# Reading a nanobody interface on a GIY-YIG nuclease

The target is a GIY-YIG nuclease family protein from Rhodobacterales, or possibly one domain of it. The binding site combines a helical surface, a stretch of strand with acidic side chains, and the loop that joins them.

Target sequence: MIDKRTARAAYKEAPDRWVIYAARTGGQCWVGATPNLHAAENRLTFQLKMKSCTVPGMQTAHDGNLTVEALEELDATLGPLARQDAVKSLRAAWAERLGATAMTR

The binder is a nanobody of 122 residues, numbered sequentially along the chain rather than by an antibody scheme.

Starting design: QVQLVESGGGSVQPGESLRLSCQASGRISDFFSMAWYRQAPGKQRELVARIFASDVTIYGDSAWGRFTISRDNTRNTVYLQMTSLNVEDTAVYYCNGIDPNAYRVLWRDNYWGRGTQVTVSS

Predicted starting complex, target first:
């Protein structure tokens, strides 16, 4: 029996840690940003399974396999505005580095 | 192995300007990014500014509007121009570089200088 207080405490103590990530399927790569990598992976997996993914080109490329990996964690000392700007810059820089498409969302 | 050496630190009064330099032993145009971090006594290290090979820049909260990162690839040097300095800018400033072969930012793919002290006091 899972203790609701223990599960809630673990969730409450997990810090929001923004990451830049690479998603790969069908030999193509996309770069996104998220405060929760597992949630982003689950969302993309579900959207691809249901044929409802709106990331440009990803549904068409999808070959039944999806990999999602963290590329970089954002500096934890960034406030909300600096973080928003950094995400835009980091997505673009990593997409250029990897020959990938930068996600807009 | 790449070595990064900071210079230009020192003691200044509030309101003054200071320019930090970071000389790299390798070509900085080959790096994914170069950056300045700082650490004040009793605080965690924080990003000040970062510049990518494409000349795209990122600024931390403490630097926004007052500091400018730039680089000179022919001199293998990255600069931090600091203006309107105040006592809260007192810290050790570190140069950072990320290896061009890194697919991810990993501790072993980072190069760090030893730091240069900036002290702002009235």
């Amino acid at each position: 029996m899972i203790d609701k207080r223990t599960a809630r405490a673990a969730y409450k103590e997990a810090p929001d840690r923004w990451v830049i990530y690479a998603a790969r399927t069908g030999g193509q790569c996309w770069v996104g940003a998220t405060p929760n990598l597992h949630a982003a992976e689950n969302r993309l997996t579900f959207q691809l399974k249901m044929k409802s993914c709106t990331v440009p080109g990803m549904q068409t490329a999808h070959d039944g396999n999806l990999t999602v990996e963290a590329l970089e964690e954002l500096d934890a000392t960034l406030g909300p505005l600096a973080r928003q700007d950094a995400v835009k810059s980091l997505r673009a820089a990593w997409a250029e580095r990897l020959g990938a498409t930068a996600m807009t969302r | 192995q790449v070595q990064l050496v900071e210079s230009g630190g020192g003691s200044v009064q509030p309101g003054e300007s200071l320019r930090l330099s970071c000389q790299a032993s390798g070509r900085i145009s080959d790096f994914f990014s170069m950056a300045w971090y700082r650490q004040a006594p009793g605080k965690q290290r924080e990003l000040v500014a970062r510049i990518f090979a494409s000349d795209v820049t990122i600024y931390g909260d403490s630097a926004w509007g007052r500091f400018t990162i730039s680089r000179d690839n022919t001199r293998n040097t990255v600069y931090l121009q600091m203006t309107s300095l105040n006592v809260e800018d007192t810290a050790v400033y570190y140069c950072n570089g990320i290896d061009p072969n890194a697919y991810r930012v990993l501790w072993r793919d980072n190069y760090w200088g030893r730091g240069t002290q900036v002290t702002v006091s009235s």

On the target, the helical surface runs from A82 to L98, the strand carries E69, L71 and E72, and the loop includes D75, T77 and G79. The nanobody meets them with its three CDR loops and part of its framework. Every structure and every effect on binding described here comes from computation, not experiment. Each round alters the current lead, which at first is the starting design.

## CDR1 and CDR2 on the helical surface

Round 1 makes the change I58R in CDR2, where the isoleucine rests against the target's A86, S89 and L90. Compared with the current lead, the predicted binding is far worse. No reliable bound structure emerges. A long, charged side chain probably suits this small, mostly nonpolar patch poorly, since burying a charge is costly without a partner to balance it.

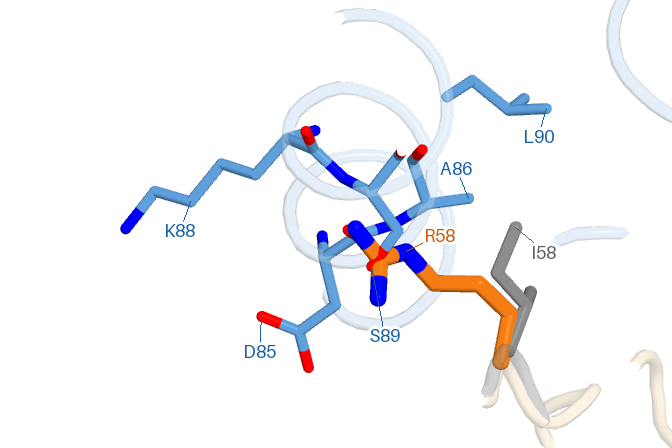
I58R laid onto the lead's pose near target A86, S89 and L90, with the old side chain gray, the new one orange and target residues blue. Here and below, any dashes link polar atoms that lie close in one sampled model; the description keeps to bonds found in a majority of the models.

Round 2 tries F32W in CDR1, where the phenylalanine lies against the target's A93, W94 and R97. Our calculations indicate that the change disfavors complex formation. Tryptophan touches the same residues, but the binder's Y103 loses its contact with target L98. The larger ring may nudge the neighboring CDR3 out of place.

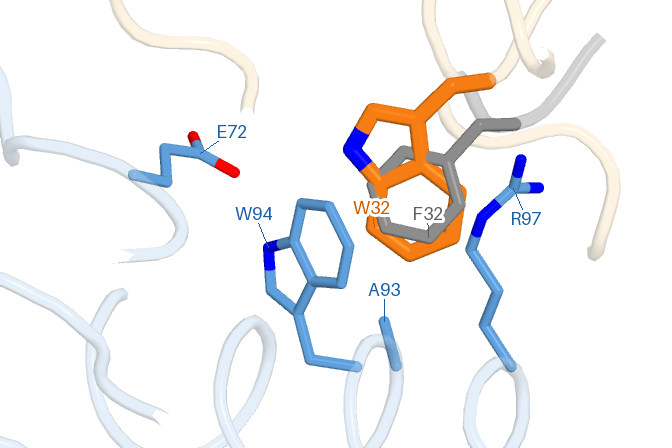
F32W beside target A93, W94 and R97.

Round 3 pairs F32V with S54T, replacing that same ring and a CDR2 serine that only grazes target E96. This variant is expected to bind much less tightly than the current lead. The model cannot place it with confidence. Valine probably leaves much of the ring's space empty, although the two changes cannot be separated here.

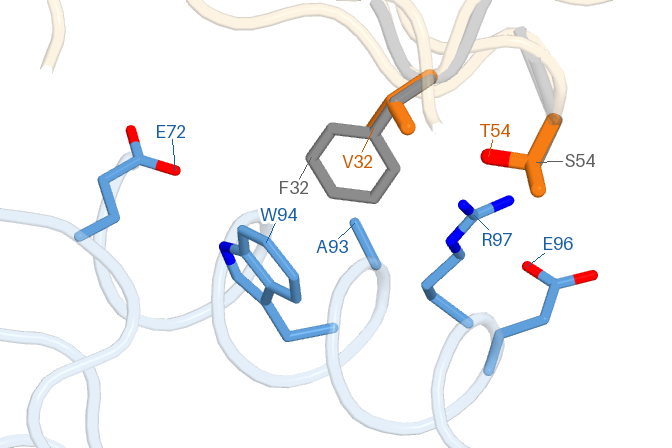
F32V and S54T laid onto the lead's pose near target A93, W94, E96 and R97.

Round 4 combines I58P, at the contact with target A86, S89 and L90, with V105P, at a CDR3 valine that has no steady partner. Against the current lead, the prediction is far worse, and no convincing complex forms in the model. Proline lacks a backbone NH and restricts the chain's shape, so either change could distort its surroundings.

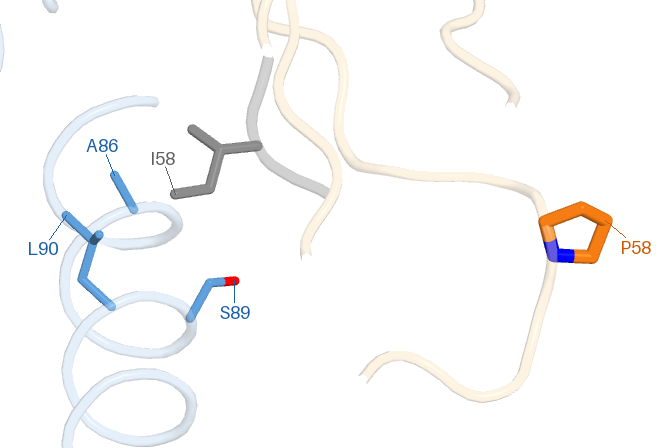
I58P laid onto the lead's pose beside target A86, S89 and L90.

Round 5 tests F32L, again replacing the ring on target A93, W94 and R97. The calculations indicate that it strongly disfavors binding, and they give no dependable pose. Leucine is hydrophobic too, so greasiness alone seems insufficient. The site probably needs the broad, flat face of a ring.

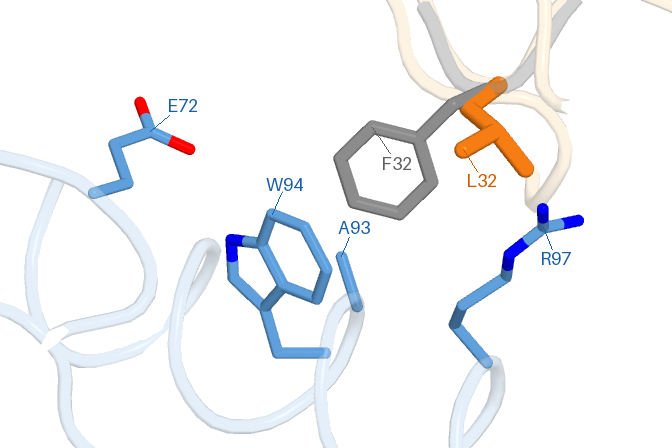
F32L laid onto the lead's pose near target A93, W94 and R97.

## CDR3 and the aromatic side chains

Round 6 makes V105P by itself, at the valine with no steady contact. Taken alone, this variant is predicted to bind about as tightly as the current lead. The proline finds no regular partner either. This tolerance suggests that I58P caused the loss in round 4. The lead stays unchanged, as it does after every tie.

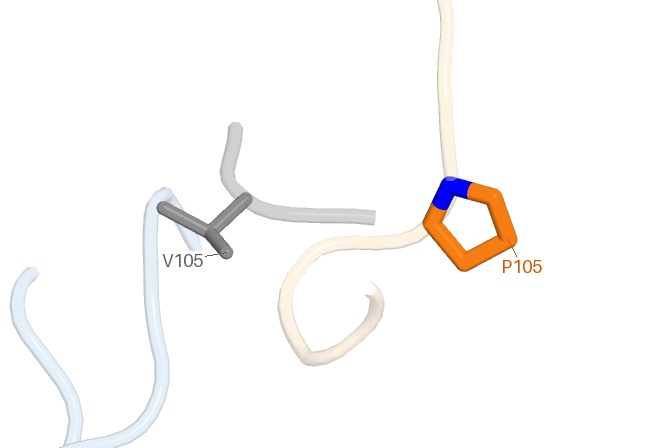
V105P, with the old binder laid onto the new pose and no target residue close enough to draw.

Round 7 brings together Y59W and Y103F. The binder's Y59, in CDR2, only brushes target L78 and A82, while its Y103 rests on target L98. The computed result matches the current lead. W59 stays as peripheral as before, F103 lightly touches target L71, W94 and L98, and the binder's V105 settles against W94. The hydroxyl of Y103 appears dispensable, at least in this combination.

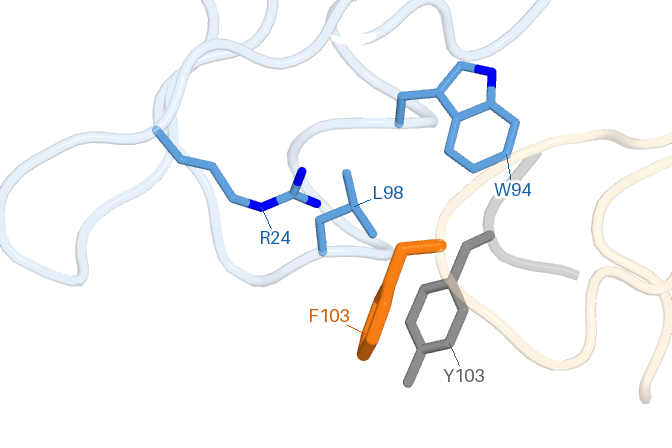
Y103F near target R24, W94 and L98.

Round 8 combines F52H with V105Y. The CDR2 phenylalanine covers target L90 and A93, whereas the valine has no lasting contact. Our calculations indicate that the pair strongly disfavors the complex, leaving no trustworthy pose. A smaller, more polar histidine is plausibly a poor cover for leucine and alanine, but the bulky new tyrosine could also be responsible.

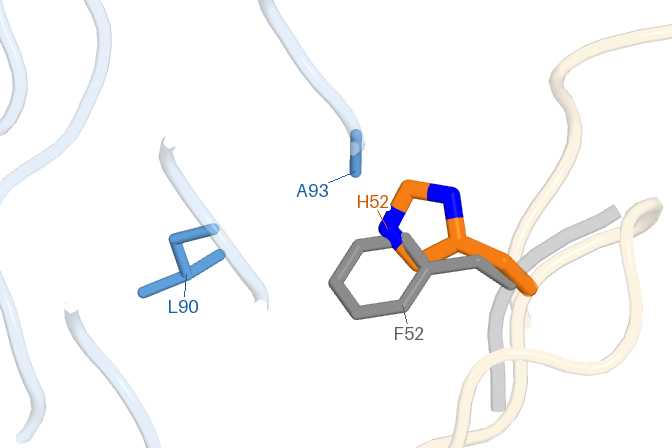
F52H laid onto the lead's pose beside target L90 and A93.

Round 9 tries F32Y, adding only a hydroxyl to the ring that meets target A93, W94 and R97. On its own, the variant is expected to bind far less tightly than the current lead. Its placement is uncertain. The hydroxyl may lack room, or be buried without a hydrogen-bond partner. Since even the larger tryptophan keeps a pose, bulk alone is unlikely to be the explanation.

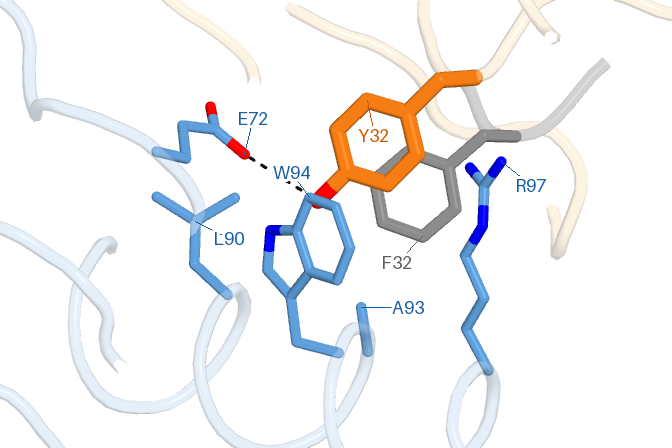
F32Y among target E72, L90, A93, W94 and R97.

Round 10 joins F32L, on the helical surface, with R104Y, which replaces a CDR3 arginine that forms a salt bridge with target E69. Relative to the current lead, predicted binding is far worse, with no well-defined complex. F32L does this alone, so we learn only that R104Y does not rescue it.

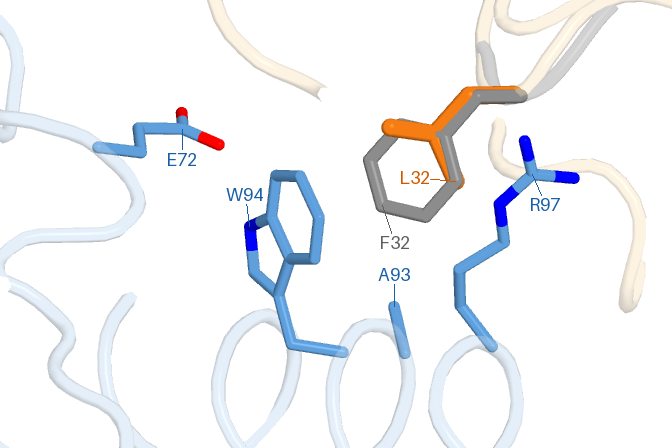
F32L laid onto the lead's pose near target E72, A93, W94 and R97.

Round 11 pairs F32Y with Y103N, altering the rings that touch target W94 and L98, respectively. The calculations indicate that the pair weighs heavily against binding, and again no clear pose appears. F32Y is enough to account for this, so the effect of the asparagine remains unknown.

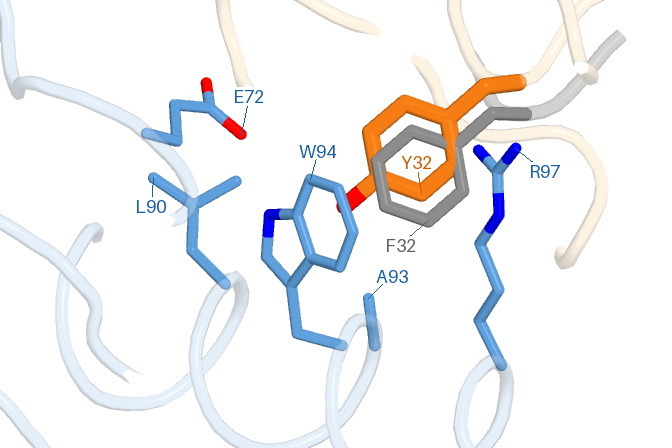
F32Y near target L90, A93, W94 and R97.

## The edges of CDR2 and CDR3

Round 12 makes Y59S, shrinking the tyrosine that skims target L78 and A82. Taken alone, the variant is predicted to bind as tightly as the current lead. Serine just reaches A82, and the binder's V105 comes to rest on target W94. With a small side chain tolerated here and a large one in round 7, position 59 seems to contribute little.

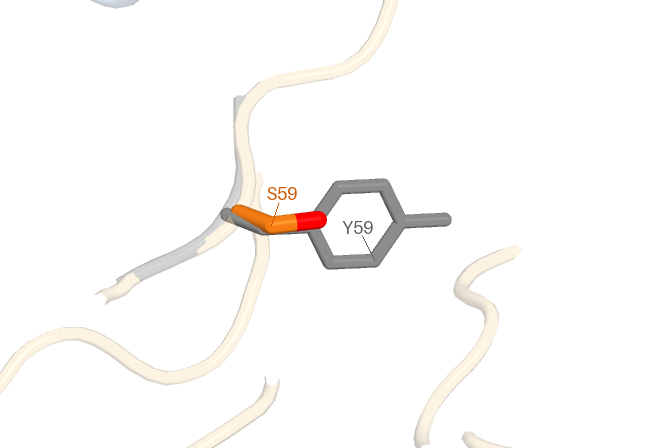
Y59S, with no target residue close enough to draw.

Round 13 combines R104Y with V105H, replacing the salt-bridge partner of target E69 and the unengaged valine next to it. Set against the current lead, the prediction is far worse. The model offers no firm placement. The lost charge or crowding by two adjacent rings could be the cause, and this round cannot tell them apart.

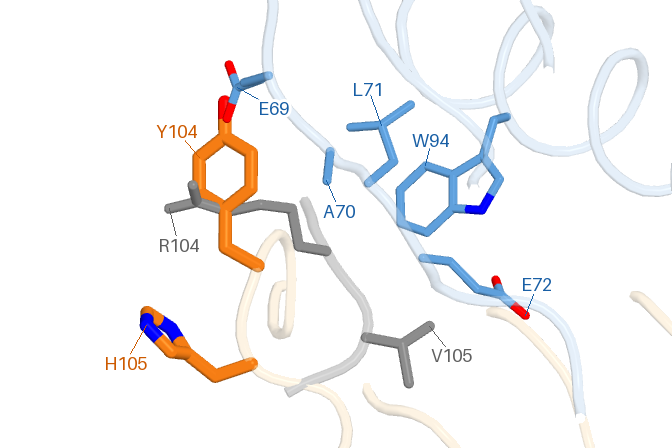
R104Y and V105H laid onto the lead's pose near target E69, L71, E72 and W94.

Round 14 tries V56I in CDR2, where the valine only just reaches target S89. Our calculations indicate that the change favors complex formation, and it is carried forward as the current lead. Isoleucine fits against target S89, A92 and A93. Nearby, the binder's S54 gains a hydrogen bond to target E96, and T57 makes a backbone hydrogen bond to S89. In CDR3, V105 now leans on target W94, while Y103 leaves L98. One extra carbon probably fills the shallow space above these small residues and seats CDR2 more closely.

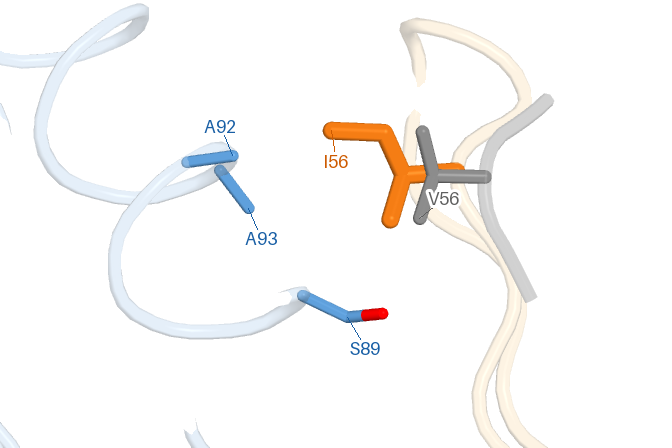
V56I beside target S89, A92 and A93.

## Across the strand and the helix

Round 15 makes R104A. In the current lead, this arginine lies against target E69 without its earlier salt bridge. The variant is expected to bind about as tightly as that lead, so it is not kept. Alanine contacts target L71 instead. The charge appears unnecessary in this background, which hints that round 13 suffers more from added bulk than from lost charge.

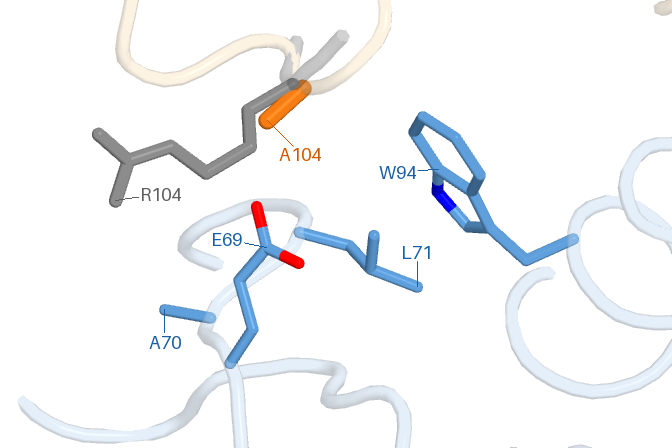
R104A near target E69, L71 and W94.

Round 16 pairs F32V, at the ring on the helical surface, with A102Y, at a CDR3 alanine that grazes target R97. The computed outcome is far worse than the current lead, with no credible pose. F32V is shared with round 3 and is the likelier cause, although it is never tested alone.

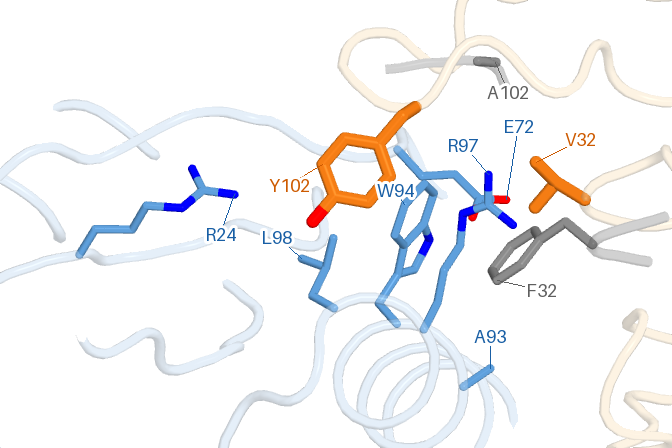
F32V and A102Y laid onto the lead's pose near target A93, W94, R97 and L98.

Round 17 combines P100L and L106S in CDR3. The proline's backbone forms a hydrogen bond with target R97, and the leucine has no steady contact. Our calculations indicate that the pair favors binding, and both changes join V56I in the current lead. L100 nestles against target W94 and R97, S106 brushes E69, and the binder's R108 gains a hydrogen bond to the backbone of target L71. The new leucine may add nonpolar contact, while the serine may suit an exposed spot near a glutamate. Neither change can take the credit alone.

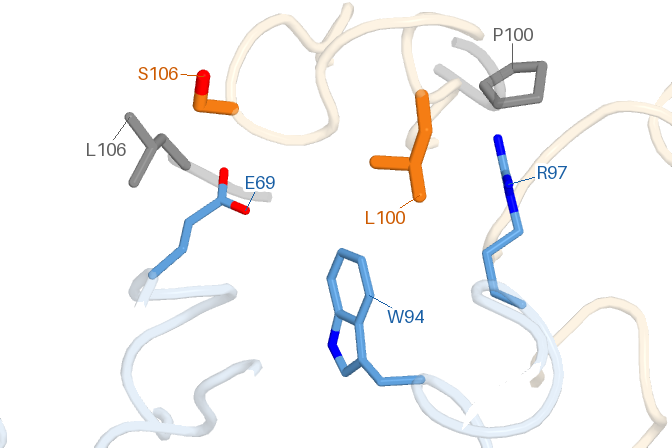
P100L and L106S near target E69, W94 and R97.

Round 18 tests R50W in CDR2, where the arginine forms a salt bridge with target E72. Taken alone, the variant is predicted to bind far less tightly than the current lead, and it cannot be positioned reliably. Tryptophan cannot balance the glutamate's charge, and its rigid ring may also crowd this acidic part of the site.

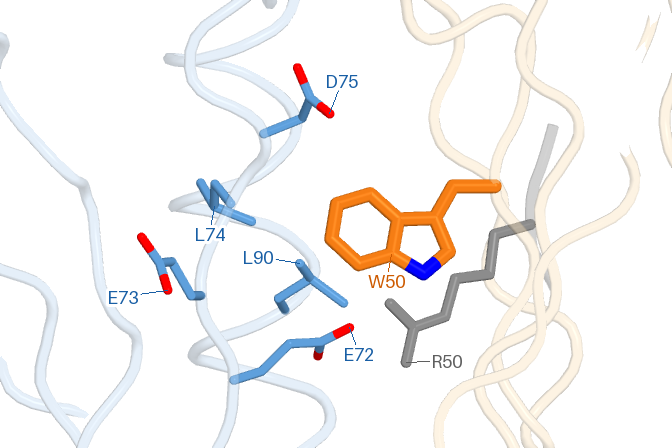
R50W laid onto the lead's pose near target E72, D75 and L90.

## The interface as a whole

The best design overall is the lead from round 17, carrying V56I, P100L and L106S. Its predicted binding is far better than that of the starting design, and its interface is modelled with confidence.

Final design: QVQLVESGGGSVQPGESLRLSCQASGRISDFFSMAWYRQAPGKQRELVARIFASDITIYGDSAWGRFTISRDNTRNTVYLQMTSLNVEDTAVYYCNGIDLNAYRVSWRDNYWGRGTQVTVSS

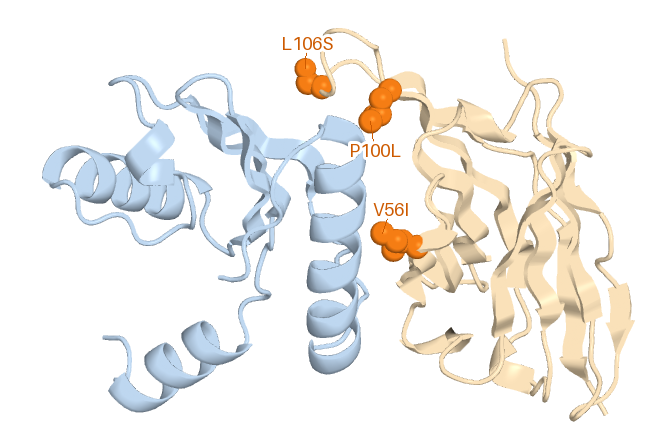
The whole final complex, with the target pale blue, the binder pale orange and the side chains that differ from the start as orange spheres.

The predictions favor close nonpolar coverage of the target's helical surface. The binder needs phenylalanine at position 32, against target W94 and R97, and isoleucine suits both position 58, over A86, S89 and L90, and position 56, over S89, A92 and A93. F52 on target L90 and A93 is worth keeping, though that evidence comes from a double change. So does the support for L100 against W94 and R97, alongside a small polar residue at 106.

Around this core, the predictions favor arginine at position 50 opposite target E72. The modelled complex also has hydrogen bonds from the binder's S54, T57 and R108, whose individual worth is untested. Positions 59, 104 and 105 tolerate some changes, but rings at 104 or 105 appear only in variants predicted to bind poorly. The changes to avoid are any of the tested replacements for F32, arginine or probably proline at 58, and tryptophan in place of R50.